Our target was ClpS, the ATP-dependent Clp protease adapter protein from Helicobacter, with this sequence: MPKQNQIENATETLEKLQEPIRYKVILLNDDYTTQDFVIEILQKVFHKGFEESLNLMLQIHHNGRGMCGIYPYDIAETKAMQVRKMAKEKQFPLRAILEKI

Our starting binder was an antibody Fv, with these heavy and light variable domains: VH: QVQLVESGGGVVRPGRSLRLSCAASGFTFSNNGMNWVRQAPGKGLEWVAYIRSDGKKKYYRDSVKGRFTISRDDSKNTLYLQMNSLRTEDTAVYYCARLFVSYDEDVGVALGMDVWGLGTTVTVSS VL: DIVMTQSPLSLSVTPGEPASISCRSSQSLLDSYGNNNLDWYLQKPGHSPQLLIYLASNRASGVPDRFSGSGSGTEYTLKISRVEAEDVGVYYCMQTLQGRITFGQGTKLEIK

Structure prediction before any mutation:
Amino acid sequence: MPKQNQIENATETLEKLQEPIRYKVILLNDDYTTQDFVIEILQKVFHKGFEESLNLMLQIHHNGRGMCGIYPYDIAETKAMQVRKMAKEKQFPLRAILEKI
Amino acid sequence: QVQLVESGGGVVRPGRSLRLSCAASGFTFSNNGMNWVRQAPGKGLEWVAYIRSDGKKKYYRDSVKGRFTISRDDSKNTLYLQMNSLRTEDTAVYYCARLFVSYDEDVGVALGMDVWGLGTTVTVSS
Amino acid sequence: DIVMTQSPLSLSVTPGEPASISCRSSQSLLDSYGNNNLDWYLQKPGHSPQLLIYLASNRASGVPDRFSGSGSGTEYTLKISRVEAEDVGVYYCMQTLQGRITFGQGTKLEIK
């Protein structure tokens, strides 16, 4: 079935080439940002439930970092900017970084 | 205008206590972590203590830990340093300093002490 | 605690000439995010300290561009390209990596 298989593979390849590059948004631990604020960020910016937010906050605290979601670049950058804006308002040095998948 | 004014310094004998105050104005005090930094006569700057904006995290230099207590009263816009069991080595000008978080699109996030008071003098002598 | 060591401790400079101050930390100030957590402060005679440089190389607002910072890890340098009379005072490096903040001993800059 070479022609059908080649058409399916070419279509799949074109779809992969057309998909936006995706990025992890990662929160970084620091000595100054409150745990309650990290939970608030995870709930409001990353739309996580309380239990998931608590567990991820503890992961960030223990491991130094935690992955909050995977998005196309524009959305990932917007999420990071939202974190920065909220942190700036409260004078917390919480960082969000992007890592390419 | 942003301002910090320290008070409560004085001359005391070793083993006594003093309480320093730092009155803040011109900014939302509850938004910032705060520091005490001291400077002995003719010597350099020495960080003493930090308190986070929510009052729940405190750090102390080892030489004052257990003797000094940093605290804040956000309803009065005031930072405090309770200094117990004072020693001659504690003789210094004591500054309060605001911890400011700087945000830059290219650099990221940085910490600094951007606003300092004029200081209050503590002298511990026999 | 992170020990911060400055050199020289005193510096006498002819106006218009450059000056260079070194700061060494007992452990790396480079965090896992690529930032060097080192500030520089100036205390002019009779005044409170003021922030000059943050994250090793970034000038604070209002600081003249003759001030520049560089370095990474455990070694940092503050340079003044052309010293002016208003630059007199004591310069301090300070680490911000750990919440138990530490300063260097200070470097006194004087004009010849």

Let's begin with the site, numbering each chain sequentially rather than by an antibody scheme. One target loop carried Asp31, Tyr32 and Thr34. Another carried Gln91, Phe92 and Pro93, and led into a strand bearing Arg95. Alongside lay a helical surface with Glu77, Arg84, Ala87 and Lys88. The heavy-chain CDR-H2 met the first loop, CDR-H3 stretched across both loops to the helix, and the light chain touched target Asp31 and Arg95.

The structures and binding effects I'll describe were all computed, and none was measured. A script made each design by changing the best sequence so far, which I'll call the parent sequence.

## Design 1

The model said that light-chain p.Asn35Asp strengthened the interface with the target. This CDR-L1 asparagine had only grazed target Arg95, whereas aspartate formed a salt bridge with it. The two side chains are nearly the same size, so the benefit probably came from placing a negative charge beside a positive one. Elsewhere, the heavy-chain Asp104 backbone gained a hydrogen bond to target Arg84, and heavy-chain Tyr103 lost its bond to the target Lys88 backbone. The substitution was kept.

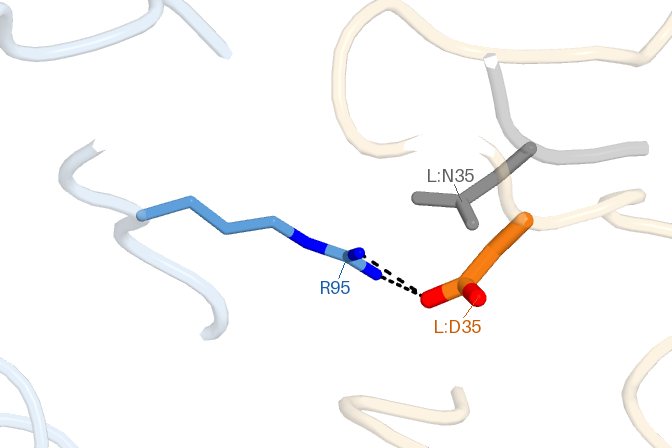
Light-chain p.Asn35Asp is shown beside target Arg95, with the old side chain gray, the new one orange and the target blue. Here and below, any dashes link polar atoms that lie close in one sampled model; only those that persist from model to model count as bonds in the text.

## Design 2

Heavy-chain p.Tyr59Asn/p.Tyr103His/p.Val107Thr seemed to enhance predicted affinity. In CDR-H2, position 59 gave up its contact with target Asp31, hydrogen bond included. In CDR-H3, position 107 had no lasting contact before or after. His103, like the tyrosine, lay against target Arg84, Ala87 and Lys88 and hydrogen-bonded to the Phe92 backbone. It lost the bond to the Ala87 backbone but reached Pro93. The smaller ring may have fitted this corner better, though this design alone could not assign credit. All three substitutions went forward.

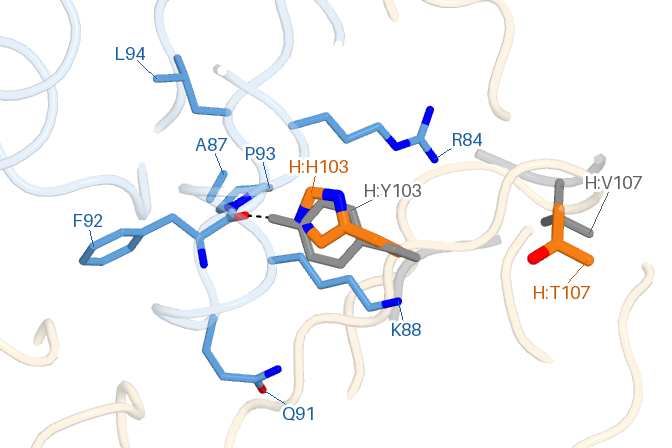
Heavy-chain p.Tyr103His/p.Val107Thr is shown with target Arg84, Ala87, Lys88, Phe92 and Pro93.

## Design 3

Adding heavy-chain p.Leu111Trp was expected to make binding much weaker. This CDR-H3 leucine had rested against target Tyr32 and Pro93. Tryptophan kept both contacts and even added a hydrogen bond to Tyr32. However, the backbones of light-chain Thr96 and Gln98 lost their hydrogen bonds to that same tyrosine. My reading is that the bulky indole disturbed a spot shared by both chains. Leucine stayed.

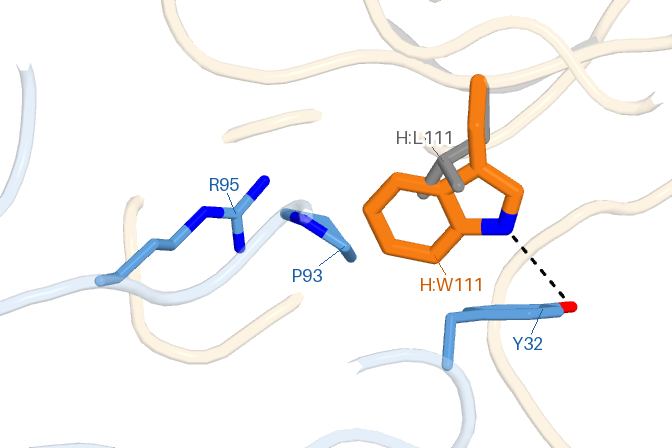
Heavy-chain p.Leu111Trp is shown with target Tyr32, Pro93 and Arg95.

## Design 4

With light-chain p.Ser32Arg/p.Gly99Leu, the binder was predicted to bind the target more readily. In CDR-L1, serine had only brushed target Leu28, while the longer arginine hydrogen-bonded to the target Gly64 backbone. In CDR-L3, glycine's backbone bond to target Asp31 gave way to leucine lying against target Tyr32, plausibly covering more of that ring with a nonpolar surface. Meanwhile, heavy-chain Asn31 gained a hydrogen bond to the target Glu89 backbone and heavy-chain Glu105 a salt bridge with target Arg84, although heavy-chain Lys56 lost its bridge to target Asp36. Both substitutions joined the parent sequence.

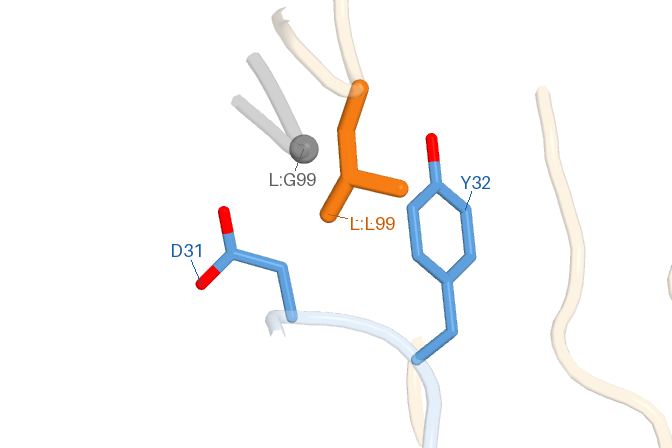
Light-chain p.Gly99Leu is shown with target Asp31 and Tyr32.

## Design 5

Next came the binder carrying heavy-chain p.Asn31Phe/p.Asn32Gln, which underperformed the parent sequence in predicted binding. These CDR-H1 asparagines had hydrogen-bonded to the target's Glu89 backbone and Gln91, respectively. Phenylalanine instead leaned on target Lys90, and glutamine touched Gln91 without the bond. The heavy-chain Glu105 salt bridge also disappeared. Simple contact apparently did not repay the lost polar interactions, and neither substitution was kept.

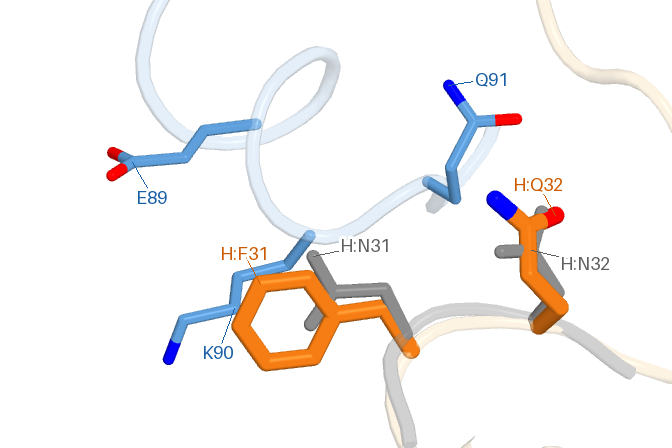
Heavy-chain p.Asn31Phe/p.Asn32Gln is shown with target Glu89, Lys90 and Gln91.

## Design 6

In the heavy-chain p.Glu105His/light-chain p.Leu99Tyr variant, the modelled hold on the target was far weaker. In CDR-H3, histidine lost glutamate's salt bridge with target Arg84 and found no steady partner. In CDR-L3, tyrosine merely skimmed target Asp31 and Tyr32, where leucine had sat against the ring. Either loss could have mattered, and the parent sequence stood.

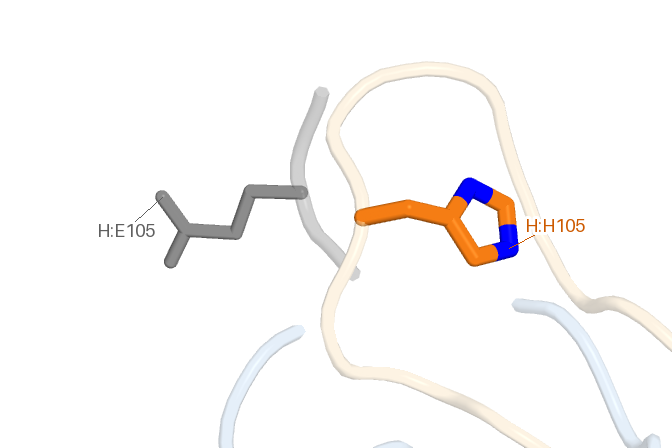
Heavy-chain p.Glu105His is shown with the old binder laid onto the new pose and no target residue close enough to draw.

## Design 7

The model said that heavy-chain p.Phe100Trp/p.His103Tyr weakened the interface. Within CDR-H3, phenylalanine had rested on target Gln91, which the larger tryptophan hardly reached. Tyrosine at 103 kept the hydrogen bond to the target Phe92 backbone but let go of Arg84. Both larger rings seemed to fit less well, and a new salt bridge between light-chain Asp31 and target Arg95 evidently did not compensate. The pair was dropped.

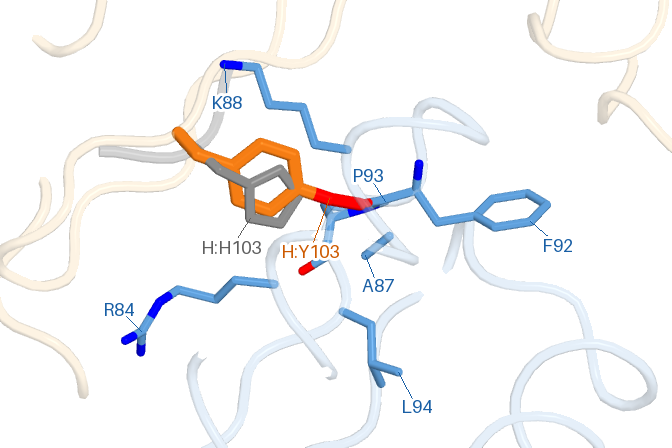
Heavy-chain p.His103Tyr is shown with target Arg84, Ala87, Lys88, Phe92 and Pro93.

## Design 8

Heavy-chain p.His103Tyr/light-chain p.Leu99Ala seemed to diminish computed affinity sharply. Tyrosine again kept the backbone bond and lost target Arg84. Alanine, probably too short to replace leucine against target Tyr32, made only glancing contact there. Heavy-chain Asn31 and Glu105 also lost their polar links to target Glu89 and Arg84. The blame could not be divided, and neither substitution went forward.

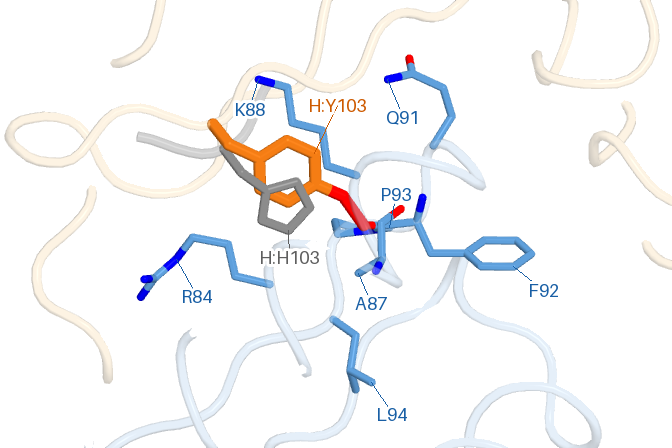
Heavy-chain p.His103Tyr is shown among target Arg84, Ala87, Lys88 and Gln91 through Leu94.

## Design 9

Given heavy-chain p.Val101Phe/p.Glu105Lys, the binder was expected to bind the target more readily. Both positions lay in CDR-H3. Phenylalanine preserved valine's contacts with target Gln91, Phe92 and Pro93, along with its backbone hydrogen bond to Gln91, and extended to Tyr32. One side chain now spanned both target loops, although heavy-chain Leu111 lost touch with Pro93.

At 105, the charge was reversed. Glutamate had paired with target Arg84, whereas lysine paired with target Glu77 while lying along Arg84, so this helix offered a partner for either charge. The larger ring, the new pairing or both may have helped, and both substitutions were kept.

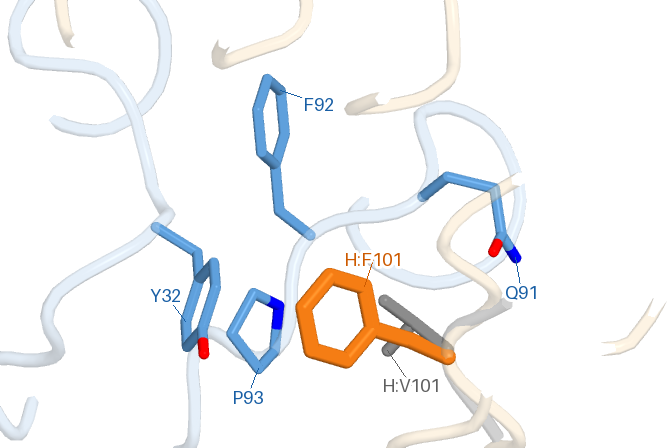
Heavy-chain p.Val101Phe is shown with target Tyr32, Gln91, Phe92 and Pro93.

## Design 10

This binder carried heavy-chain p.His103Tyr alone, and it underperformed the parent sequence in modelled binding. Tyrosine touched target Lys88 and Phe92 and retained the backbone hydrogen bond, but lost histidine's contacts with Arg84, Ala87 and Pro93. Nearby, heavy-chain Phe101 came away from target Phe92, and heavy-chain Val109 from target Arg95. With the substitution isolated, we could infer that the hydrogen bond was not enough, and that the ring's fit mattered too. Histidine remained.

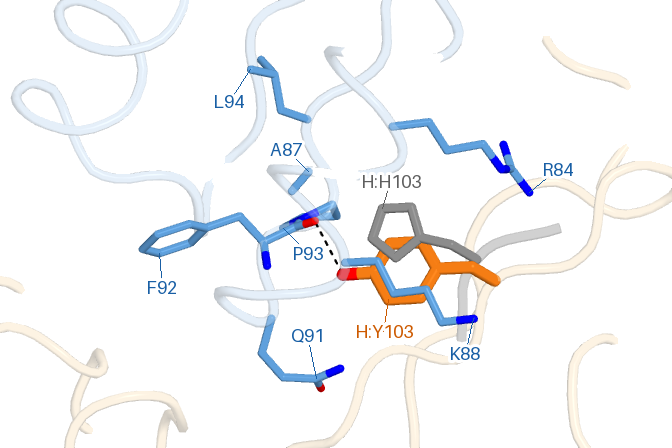
Heavy-chain p.His103Tyr is shown beside target Arg84, Ala87, Lys88, Phe92 and Pro93.

## Design 11

Adding light-chain p.Arg32Ser was predicted to leave binding about the same. Arginine, which by now hydrogen-bonded to the target Asn29 backbone, gave way to a serine with no persistent contact. That bond therefore seemed dispensable, hinting that light-chain Leu99 had been the more useful half of design 4. The parent sequence kept its arginine.

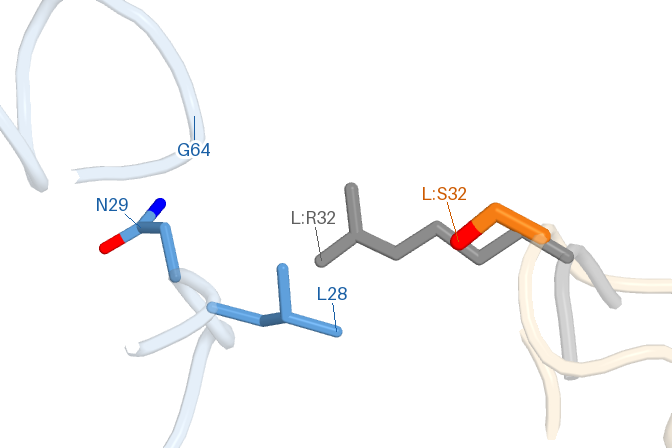
Light-chain p.Arg32Ser is shown with target Leu28, Asn29 and Gly64.

## Design 12

In the heavy-chain p.Gly108Tyr variant, the predicted hold on the target was much weaker. This CDR-H3 glycine had lightly touched target Arg95, and tyrosine made no stable contact at all. The heavy-chain Thr107 backbone gained a hydrogen bond to Arg95, while heavy-chain His103 lost target Pro93. Those shifts hardly explained so large a drop. Perhaps the loop needed glycine's backbone freedom or small size. Glycine was retained.

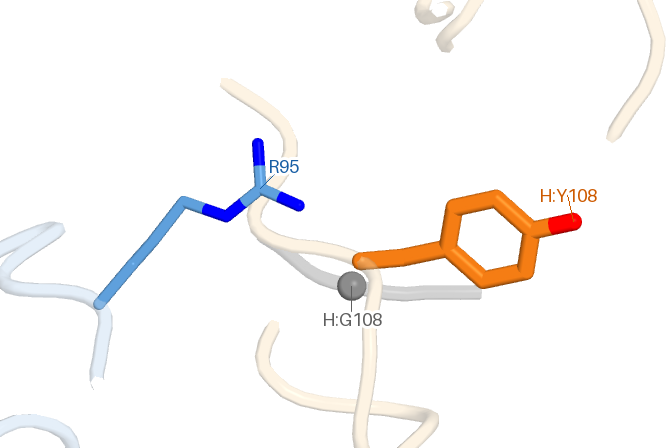
Heavy-chain p.Gly108Tyr is shown with target Arg95.

## Design 13

According to the model, heavy-chain p.His103Phe/p.Met113Ile weakened the interface. Phenylalanine still met target Arg84 and Lys88 but lost Ala87 and Pro93, and its ring had no polar atom to bond with the Phe92 backbone. Heavy-chain Phe101 also lost contact with target Phe92. Position 113, further along CDR-H3, did not engage the target in either form. I would suspect position 103, though an indirect effect from 113 remained possible. Both substitutions were discarded.

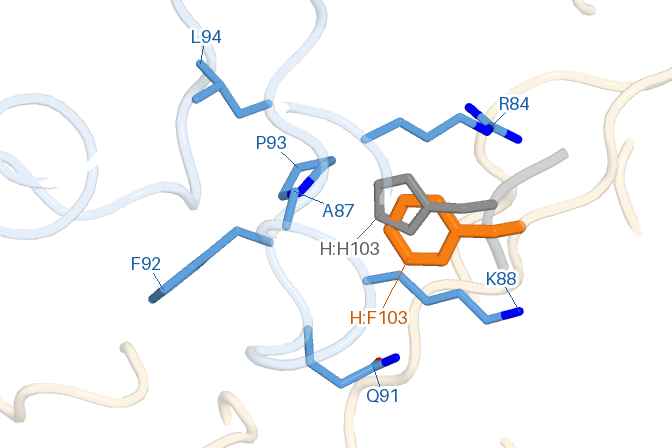
Heavy-chain p.His103Phe is shown with target Arg84, Ala87, Lys88, Phe92 and Pro93.

## Design 14

Heavy-chain p.Phe101Tyr/light-chain p.Leu99Tyr appeared to diminish predicted affinity greatly. The heavy-chain tyrosine kept phenylalanine's neighbors but lost the backbone hydrogen bond to target Gln91. The light-chain tyrosine lost leucine's contact with target Tyr32, and heavy-chain Lys57 lost its bond to the target Asp31 backbone. Tyrosine at light-chain 99 had now accompanied two large drops, but never alone, so its role stayed uncertain. The parent sequence was unchanged.

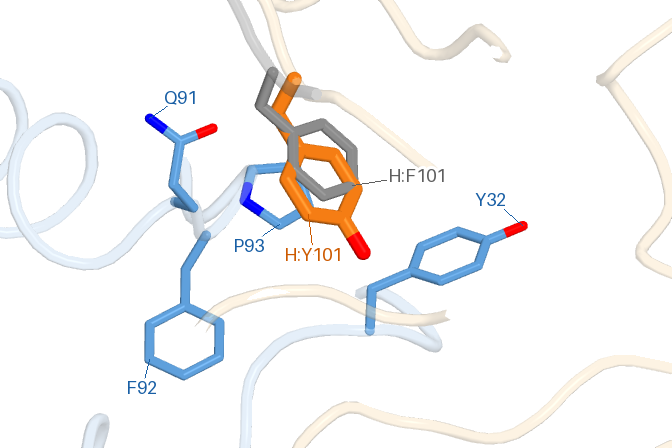
Heavy-chain p.Phe101Tyr is shown with target Tyr32, Gln91, Phe92 and Pro93.

## Design 15

Adding heavy-chain p.His103Ile was expected to make binding far weaker. Isoleucine stayed against target Arg84, Ala87 and Lys88, but lost Pro93 and the hydrogen bond to the Phe92 backbone. Heavy-chain Phe101 again slipped off target Phe92. A branched, nonpolar side chain could apparently cover the helix without securing the adjoining loop. Histidine was kept.

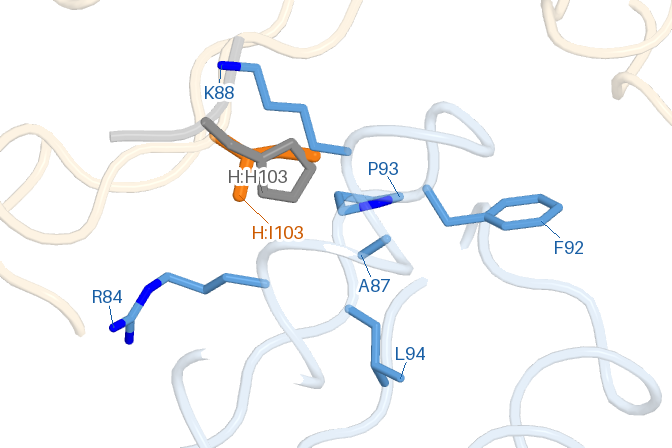
Heavy-chain p.His103Ile is shown with target Arg84, Ala87, Lys88, Phe92 and Pro93.

## Design 16

With heavy-chain p.Lys56His, the binder was predicted to bind the target much as before. This CDR-H2 lysine no longer had a steady target partner, and histidine found none either, which probably explained the indifference. The substitution was not adopted.

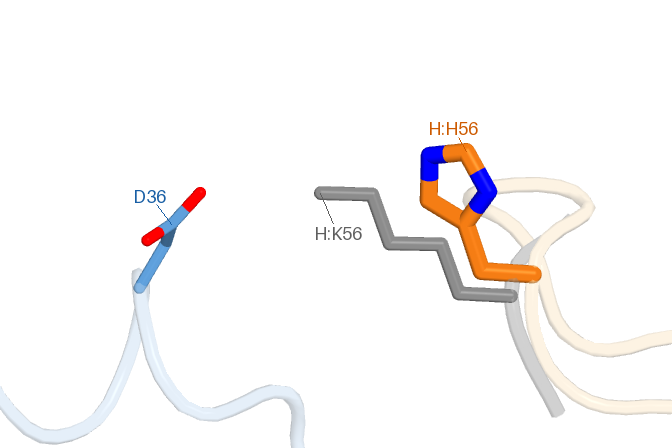
Heavy-chain p.Lys56His is shown with target Asp36.

## What the predictions favored

The best overall was design 9, predicted to bind far better than the start, with moderate confidence in its modelled interface. It carried heavy-chain p.Tyr59Asn/p.Val101Phe/p.Tyr103His/p.Glu105Lys/p.Val107Thr and light-chain p.Ser32Arg/p.Asn35Asp/p.Gly99Leu.

Its sequence was: VH: QVQLVESGGGVVRPGRSLRLSCAASGFTFSNNGMNWVRQAPGKGLEWVAYIRSDGKKKNYRDSVKGRFTISRDDSKNTLYLQMNSLRTEDTAVYYCARLFFSHDKDTGVALGMDVWGLGTTVTVSS VL: DIVMTQSPLSLSVTPGEPASISCRSSQSLLDRYGDNNLDWYLQKPGHSPQLLIYLASNRASGVPDRFSGSGSGTEYTLKISRVEAEDVGVYYCMQTLQLRITFGQGTKLEIK

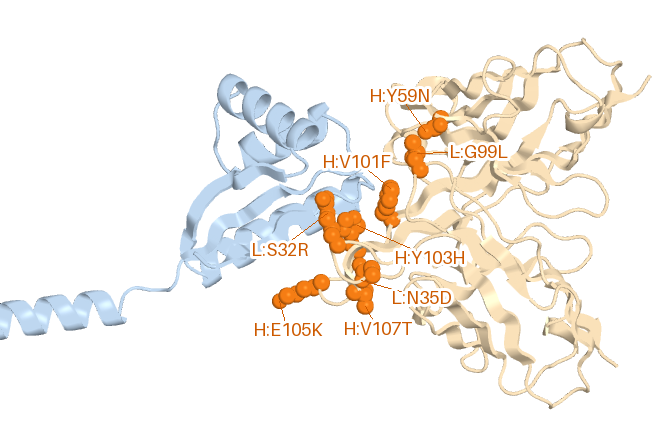
The whole final complex is shown with the target pale blue, the binder pale orange and side chains that differ from the start as orange spheres.

So what did this target want? Around its Tyr32 and Pro93, the predictions favored close-fitting nonpolar side chains: leucine at heavy-chain 111 and, though tested only in combinations, phenylalanine at heavy-chain 101 and leucine at light-chain 99. Where its helix met the loop, they favored histidine at heavy-chain 103, a compact polar ring that touched both and bonded to the target Phe92 backbone. They also favored complementary charges, with light-chain Asp35 facing target Arg95 and, less certainly, heavy-chain Lys105 facing target Glu77.

Light-chain 32 and heavy-chain 56 tolerated the alternatives tried. The predictions argued against tyrosine, isoleucine and probably phenylalanine at heavy-chain 103, against replacing the hydrogen-bonding asparagine pair in CDR-H1, and strongly against putting large aromatic rings in place of heavy-chain Gly108 or Leu111.